# A minibinder against a Nitrospirota nucleotidase

The target is a nucleotidase from a Nitrospirota bacterium.

Target sequence: MNRTVSKAKRILGVDIDNVLAESDACLRTMIRQRFQIALDEKDITQYDYGAYGVTEEQLVEVFNLFNTDTCRTLKLIAGAKAALSRLTARYEIALVTSRNPASKESTEYWLKKKSLPYDQLHFNDEKHALGIPYYAFVEDRHEHAHRIASTGATVYLMTRPWNAMPLAHPNVHRVASWKEILRHLL

Starting binder sequence: MRRLRRGRVEGEVVIDERQYEFYREVYAEQAAALGTDLPLASFEKFRDPETGRTMYKADVFELEDEDD

The two are predicted to dock like this:
């Protein structure tokens, strides 16, 4: 029986889309350029572009291109890289994304291209059910934040138009930026 | 006596069906945890005339202590 227990860093879970990468901005630009449908960030109060006049066929086309190609070119969310670089000294960084697994190659390409530090990468929509003991998690989707917080983890919810409902949870804390997140974690 | 007061949601919050299913369930769970049958949220189903999609207008409330 092994009686030695190694000291493990606390695990910080981090979403990719709209937490590290400007995915909404990119998708709205693709939709505007390909279909002439202009979408404004402040109006995206629903987590489904189909609510704004984009057909299902158009969505399939856009997301297929996003997953296989365009997500390789995403811009970073302000402060995200600098924050991860500081956090990796104190935390094990687990990236957990709901992206289609078909995007795995493009996602890994982007992470390498941006030189983002991380220790684990998971493709799974059931982020709360991975068996990972998150110390904290950074998310932009209300449903994910609620489910993760219900396991006992602290969740920093980046305020976005699509998570504006005032649902309270004692473990969910709204933040406006990576700067605010660092004040809690460092 | 406890009563409802409209929450801090400015204007109508419009959500889709997936969001509705999530919020309806969680607000109902919170009401049960507080020991009240008063609704902490209400939802009005409507059809978006531009897209034909089912959508919901949401109102959120907070419980208040009785005013004496």
């Amino acid at each position: 029986m092994n009686r030695t227990v190694s000291k493990a860093k606390r695990i910080l879970g981090v979403d990719i889309d709209n937490v590290l990468a400007e995915s909404d901005a990119c998708l709205r630009t693709m939709i505007r350029q390909r279909f002439q449908i202009a979408l404004d960030e402040k109006d995206i109060t629903q987590y489904d572009y189909g609510a704004y006049g984009v057909t299902e066929e158009q969505l399939v086309e856009v997301f297929n291109l996003f997953n296989t190609d365009t997500c390789r070119t995403l811009k970073l969310i302000a402060g995200a890289k600098a924050a991860l670089s500081r956090l990796t000294a104190r935390y094990e960084i687990a990236l957990v994304t709901s992206r289609n697994p078909a995007s795995k190659e493009s996602t890994e390409y982007w992470l390498k291209k941006k030189s983002l530090p991380y220790d684990q990468l998971h493709f799974n929509d059931e982020k709360h059910a991975l068996g990972i003991p998150y110390y904290a998690f950074v998310e932009d989707r209300h449903e994910h934040a609620h489910r993760i917080a219900s396991t006992g983890a602290t969740v920093y919810l980046m305020t976005r138009p699509w998570n504006a409902m005032p649902l309270a949870h004692p473990n969910v804390h709204r933040v406006a930026s990576w700067k605010e997140i660092l004040r809690h974690l460092l | 006596m406890r009563r409802l007061r409209r929450g801090r949601v400015e204007g109508e919050v419009v959500i889709d069906e997936r969001q509705y299913e999530f919020y309806r369930e969680v607000y109902a769970e919170q009401a049960a945890a507080l020991g009240t049958d008063l609704p902490l949220a209400s939802f009005e189903k409507f059809r978006d005339p531009e897209t034909g999609r089912t959508m919901y207008k949401a109102d959120v409330f907070e419980l208040e202590d009785e005013d004496d």

All structures and binding effects described here are predicted, and none has been measured.

## The first helix and the loops

The first design changes the binder's Val14 to Asn, Tyr23 to Asn and Val26 to Phe. Computed binding goes down sharply against the parent, meaning the best design so far. In the parent, Tyr23 hydrogen-bonds to target His142 and rests on target Met165 and Leu167, Val26 meets target His146 and Leu167, and Val14 only grazes the surface. The variant has no reliable pose, but asparagine is probably too short and polar to replace the tyrosine ring.

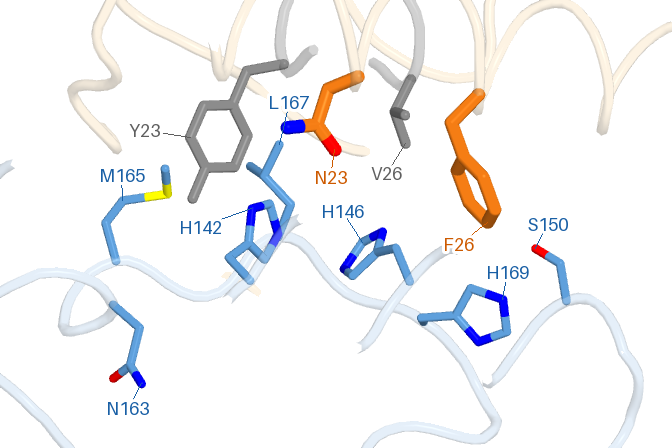
Tyr23 to Asn and Val26 to Phe near target His142, His146 and Leu167, with old side chains gray, new ones orange and target residues blue. These views use one predicted model apiece and draw its polar contacts as dashes; the text follows the consensus of the predictions, so the two can differ.

With Val13 to Met, Asp16 to Thr and Tyr27 to Leu, computed binding goes down. The parent's Val13 touches target Met165, and its Asp16 backbone bonds to target Gln46. On the helix, Tyr27 covers target Met165 and Leu167 and hydrogen-bonds to the target backbone at Pro166 and Leu167. Leucine lacks the hydroxyl for those bonds, which may contribute, although the new contacts are uncertain.

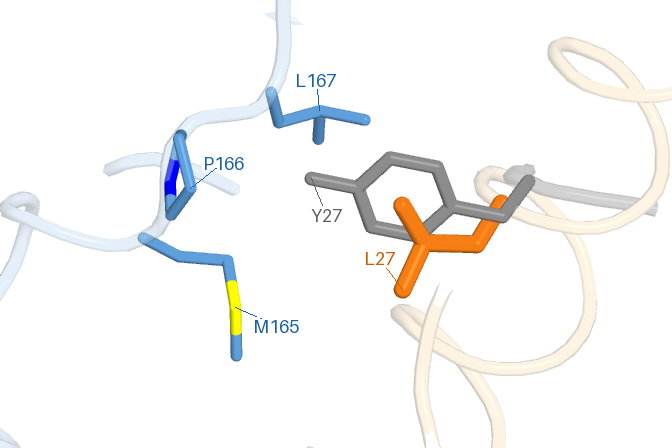
Tyr27 to Leu beside target Met165, Pro166 and Leu167.

Changing Tyr23 to Glu, Tyr27 to His and Arg53 to Leu sends computed binding far down. Both tyrosines leave the target's Met165 and Leu167 patch, and a binder loop loses the arginine that forms a salt bridge with target Asp48. No dependable pose emerges, though a charged glutamate seems ill suited to that nonpolar patch.

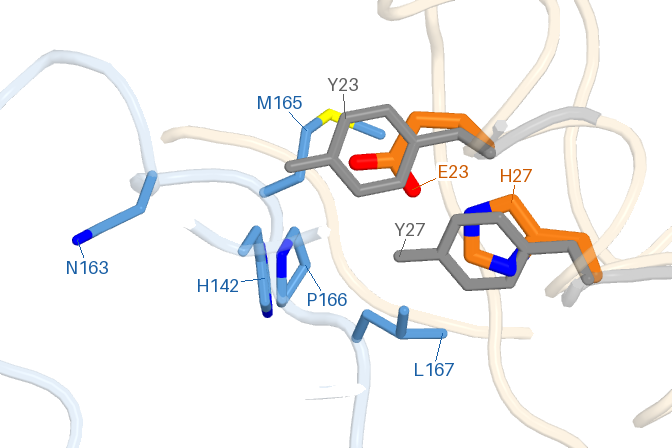
Tyr23 to Glu and Tyr27 to His, overlaid on the parent's pose near target His142, Met165 and Leu167.

The next design combines Val9 to Phe, Gln30 to Leu and Arg53 to Tyr, and computed binding drops steeply. In the parent, Val9 lies against target Pro166 and Gln30 bonds to the backbone of target Ala168. Leucine cannot make that bond, nor can tyrosine supply the charge of Arg53. With the variant's placement unresolved, the cost of each is unknown.

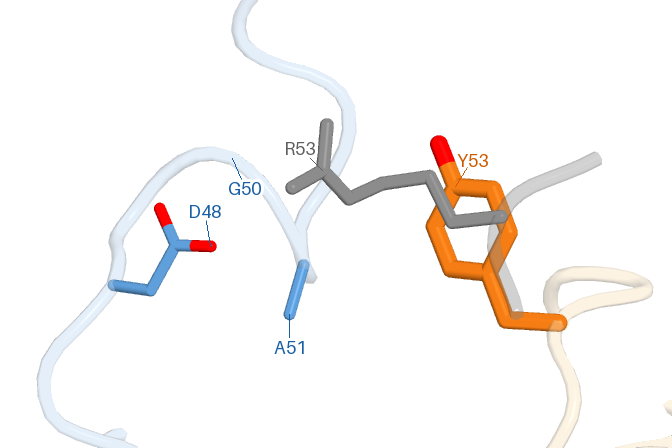
Arg53 to Tyr near target Asp48, Gly50 and Ala51.

Phe22 to Thr, Tyr23 to Gln and Val60 to Leu together bring computed binding down a long way. The parent's Phe22 sits against target His142, Glu143, His146 and Leu167, while Val60, on the fourth strand, meets target Met165 and Pro166. The variant cannot be placed reliably, but losing two neighboring rings plausibly strips the helix of much of its contact surface.

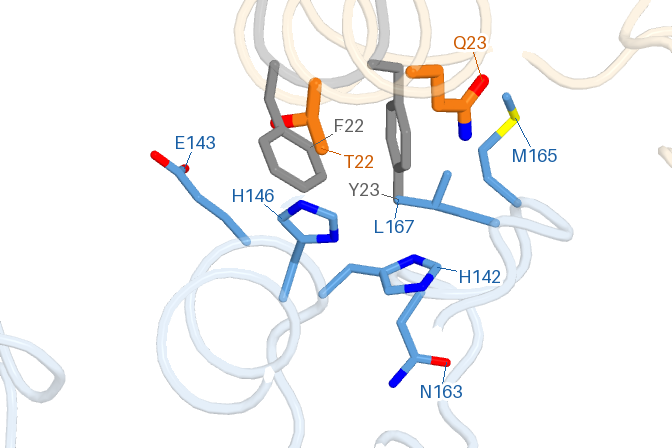
Phe22 to Thr and Tyr23 to Gln, overlaid on the parent's pose near target His142, His146 and Leu167.

When Asp16 goes to Leu, Tyr27 to Met and Gln30 to Trp, computed binding falls. The two helix mutations replace side chains that hydrogen-bond to the target backbone from Pro166 to Ala168. Nonpolar bulk may be a poor partner for that exposed backbone, though there is no firm pose to confirm it.

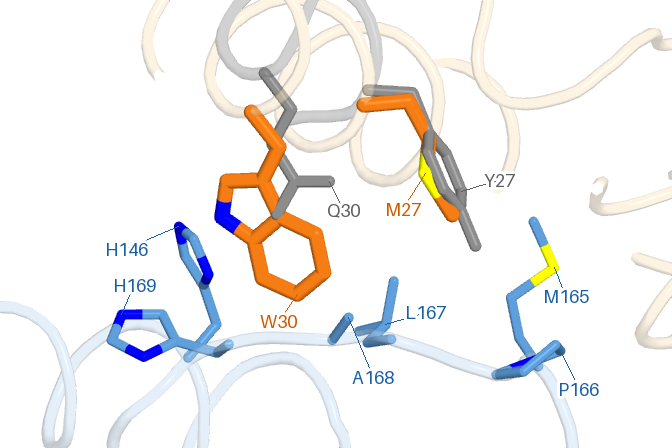
Tyr27 to Met and Gln30 to Trp beside target Pro166, Leu167 and Ala168.

## The second strand and its neighbors

Still built on the starting sequence, a design changes Gly11 to Phe, Val13 to Met and Thr51 to Ile. Computed binding goes up sharply, and this becomes the parent. On the second strand, Gly11 has no lasting contact, whereas Phe11 covers target Ala164, Met165 and Pro166. Met13 keeps valine's contact with target Met165 and reaches target Thr45. In the loop, Ile51 settles on target Ala51, which threonine only brushes.

Elsewhere, the binder's Arg18 gains a salt bridge with target Asp125, its Gln19 bonds to the backbone of target Trp162, and its Met55 meets target Ala51. The earlier Val9 contact and Asp16 backbone bond are lost. Burying more nonpolar surface probably drives the gain, but no single mutation can be credited, and Met13 also appears in an earlier design that fares worse.

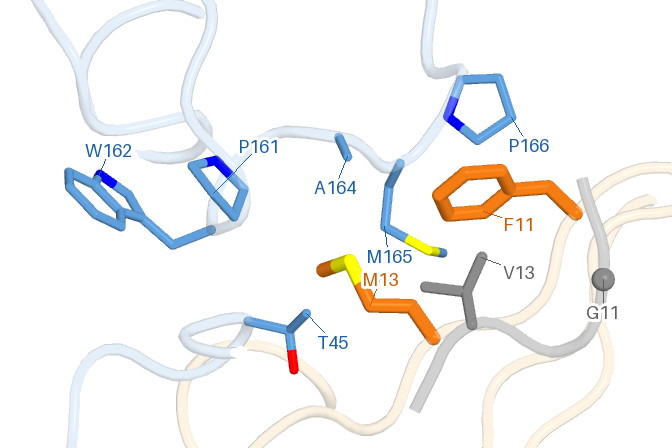
Gly11 to Phe and Val13 to Met near target Thr45, Ala164, Met165 and Pro166.

On this parent, Asp16 to Ser, Tyr27 to Ala and Arg53 to Asn leave computed binding about level, and the mutations are not kept. Ser16 loses aspartate's bond to the backbone of target Tyr47, Ala27 touches only target Leu167, and Asn53 gives up salt bridges with target Asp48 and Glu56. The binder shifts, losing further polar contacts but bringing its Val26, Glu29 and Ala33 to target Ala168, His146 and Pro170, respectively. These new contacts may offset the losses, so neither Tyr27 nor Arg53 appears indispensable.

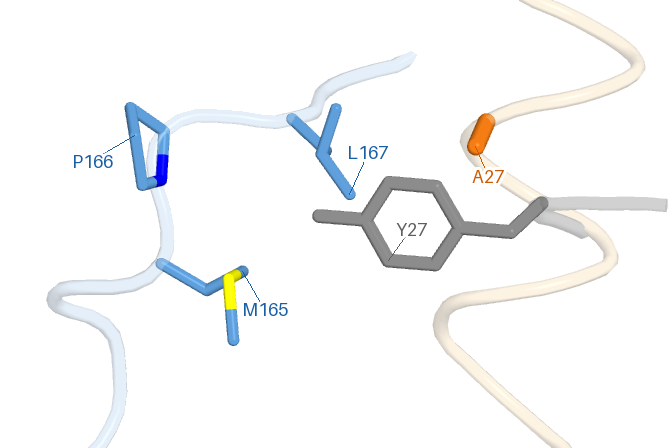
Tyr27 to Ala beside target Met165, Pro166 and Leu167.

A design carrying Val14 to Pro, Leu38 to Asp and Phe61 to Leu shows a large fall in computed binding. The parent's Val14 backbone bonds to target Thr45, but its Leu38 and Phe61 make no persistent target contact, and the variant's pose is uncertain. The contacts leave the fall unexplained; changing those two hydrophobic residues might disturb the binder's own fold.

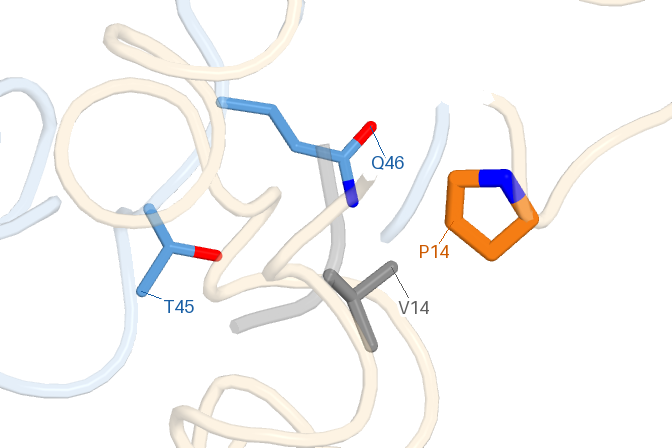
Val14 to Pro, overlaid on the parent's pose near target Thr45 and Gln46.

After Val14 to Phe, Asp16 to Glu and Ile51 to Glu, computed binding is far lower. Phenylalanine adds bulk beside the backbone bond to target Thr45, Glu16 lengthens a side chain fitted against target Gln46 and Tyr47, and Glu51 puts a charge where isoleucine covers target Ala51. Any of these could be costly, and no trustworthy pose distinguishes them.

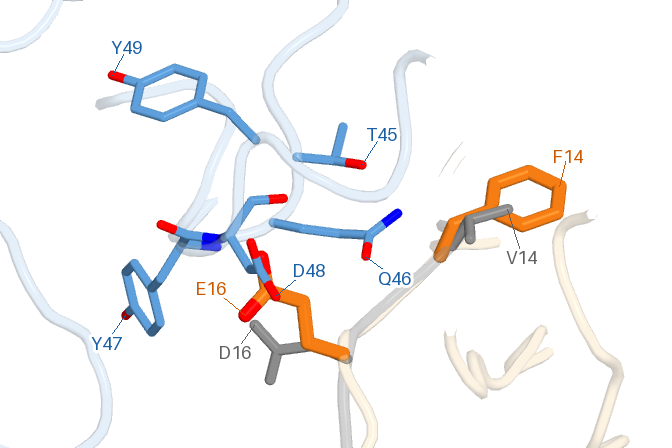
Val14 to Phe and Asp16 to Glu, overlaid on the parent's pose near target Thr45, Gln46, Tyr47 and Asp48.

Mutating Phe11 to Met, Met13 to Ser and Arg53 to Gln takes computed binding down markedly. Met11 touches the same target residues as the ring, but Ser13 scarcely reaches target Thr45 and Met165. Gln53 offers a hydrogen bond to target Asp48 in place of arginine's salt bridges, and the binder's Arg18 loses target Asp125. Thinner packing and reduced charge pairing probably act together.

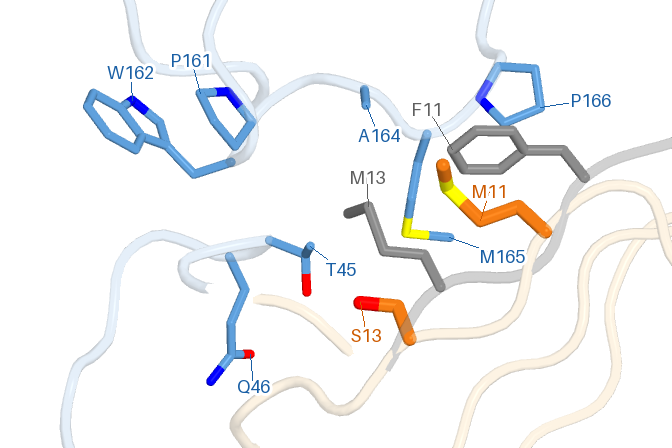
Phe11 to Met and Met13 to Ser near target Thr45, Ala164, Met165 and Pro166.

With Ile15 to Asn, Asp16 to Leu and Tyr23 to Trp, computed binding again goes far down. The parent's Ile15 only skims target Gln46, while its Asp16 makes a bond to the backbone of target Tyr47 that a leucine side chain cannot. Tryptophan stays aromatic but may not fit tyrosine's place against target His142. These readings are tentative, since the variant has no settled pose.

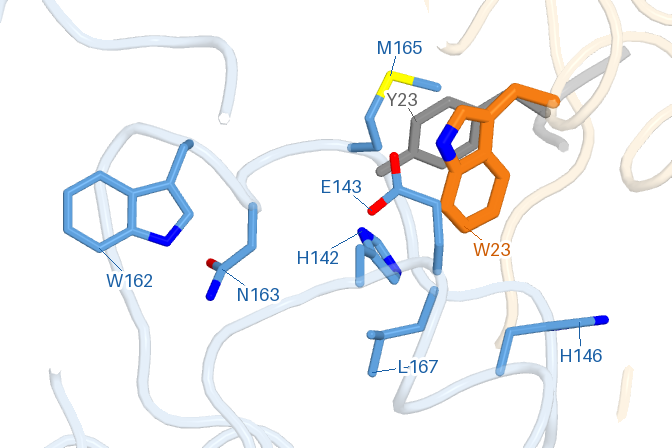
Tyr23 to Trp near target His142, Met165 and Leu167.

## The strands facing target Thr45 and Gln46

Another design changes Glu12 to Ser, Val14 to Pro and Met55 to Ser. Computed binding goes up, and all three pass into the new parent. Pro14 retains the backbone bond to target Thr45, presumably through its carbonyl since proline has no amide hydrogen, and also presses against that residue. Ser55 trades methionine's contact with target Ala51 for a hydrogen bond to target Gln46, while binder position 12 remains out of steady contact.

Nearby, the binder's Ile51 gains target Gly53 and its Arg53 gains target Ala51, suggesting that the small serine lets the loop sit closer. The earlier fall with Pro14 thus seems to depend on its accompanying mutations.

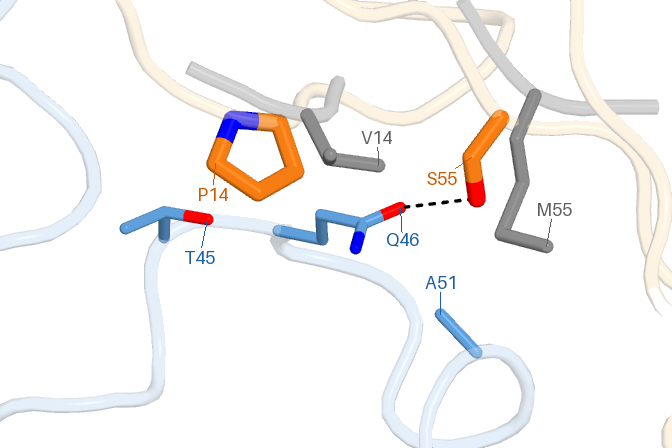
Val14 to Pro and Met55 to Ser near target Thr45, Gln46 and Ala51.

From this parent, Ile15 to Leu, Gln30 to Val and Ser55 to His lower computed binding greatly. Leu15 remains a marginal contact, and Val30 loses the bond to target Ala168. His55 still bonds to target Gln46, yet the binder loses its Pro14 bond to target Thr45 and some packing by its Met13 and Asp16. Keeping one hydrogen bond may count for little if the surrounding fit loosens.

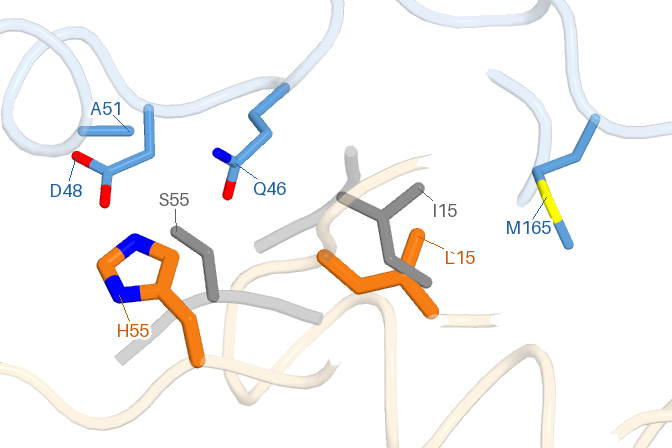
Ile15 to Leu and Ser55 to His near target Gln46, Ala51 and Met165.

For Leu38 to Ala, Ser55 to Leu and Asp59 to Tyr, the result is a steep drop in computed binding. Binder positions 38 and 59 have no stable target contact before or after, and Leu55 forfeits the bond to target Gln46. The Pro14 bond disappears again, and the binder's Met13 leaves target Ala164 and Met165. Both designs that enlarge Ser55 loosen the second strand, hinting at limited room, though neither isolates the mutation.

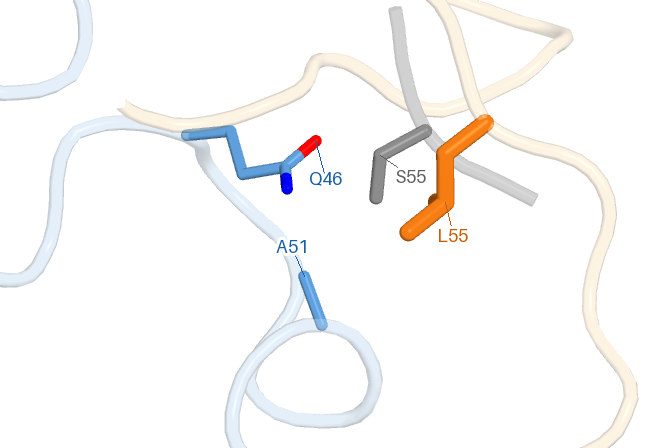
Ser55 to Leu beside target Gln46 and Ala51.

## The helix facing target Glu143 and Leu167

Changing Arg18 to Ser, Phe22 to Met and Tyr27 to Leu drives computed binding far down. Serine removes the arginine that pairs with target Asp125 and Glu143, apparently without enough compensation from easing repulsion with target Arg141. Two rings that lie on target Leu167 also go. Lacking a reliable pose, the charge and packing effects cannot be separated.

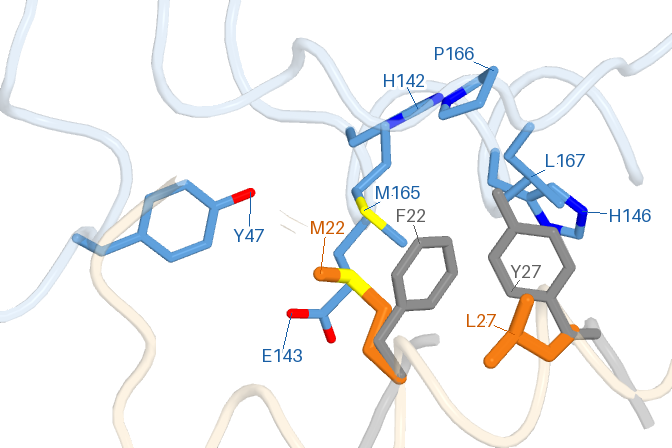
Phe22 to Met and Tyr27 to Leu, overlaid on the parent's pose near target His142, Glu143, Met165 and Leu167.

## The interface as a whole

The best design carries Gly11 to Phe, Glu12 to Ser, Val13 to Met, Val14 to Pro, Thr51 to Ile and Met55 to Ser. Its computed binding is far above that of the start, and its interface is predicted with confidence.

Final binder sequence: MRRLRRGRVEFSMPIDERQYEFYREVYAEQAAALGTDLPLASFEKFRDPEIGRTSYKADVFELEDEDD

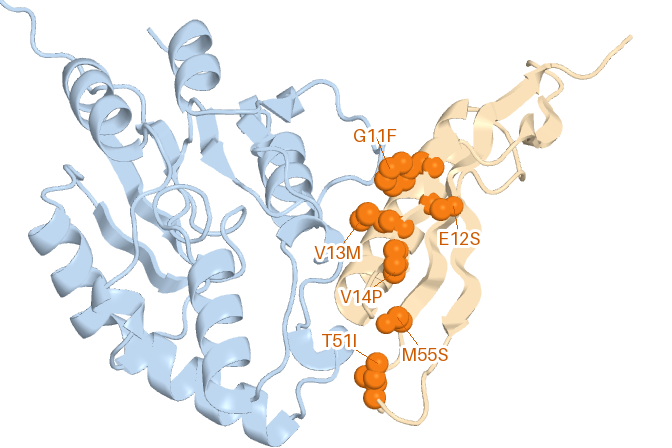
The final complex, with the target pale blue, the binder pale orange and side chains that differ from the start as orange spheres.

The predictions favor a binder that surrounds the target loop from Ala164 to Leu167 with nonpolar side chains: Phe11, Met13, Ala58 and Val60 from the strands, and Phe22, Tyr23, Val26 and Tyr27 from the helix. The rings at binder positions 22 and 23 also cover target His142, and every design replacing either fares much worse.

Around this core, they favor Arg18 and Arg53 facing the target's acidic residues, Ile51 on target Ala51, Pro14 against target Thr45, and a small, polar Ser55 beside target Gln46. The binder's Asp16, Gln19, Tyr27 and Gln30 supply hydrogen bonds to the target backbone.

Because the mutations come in groups, these preferences are inferences. The predictions argue against shrinking the core or adding charge to it, enlarging Ser55, and giving up hydrogen bonds or salt bridges unless new contacts make up for them.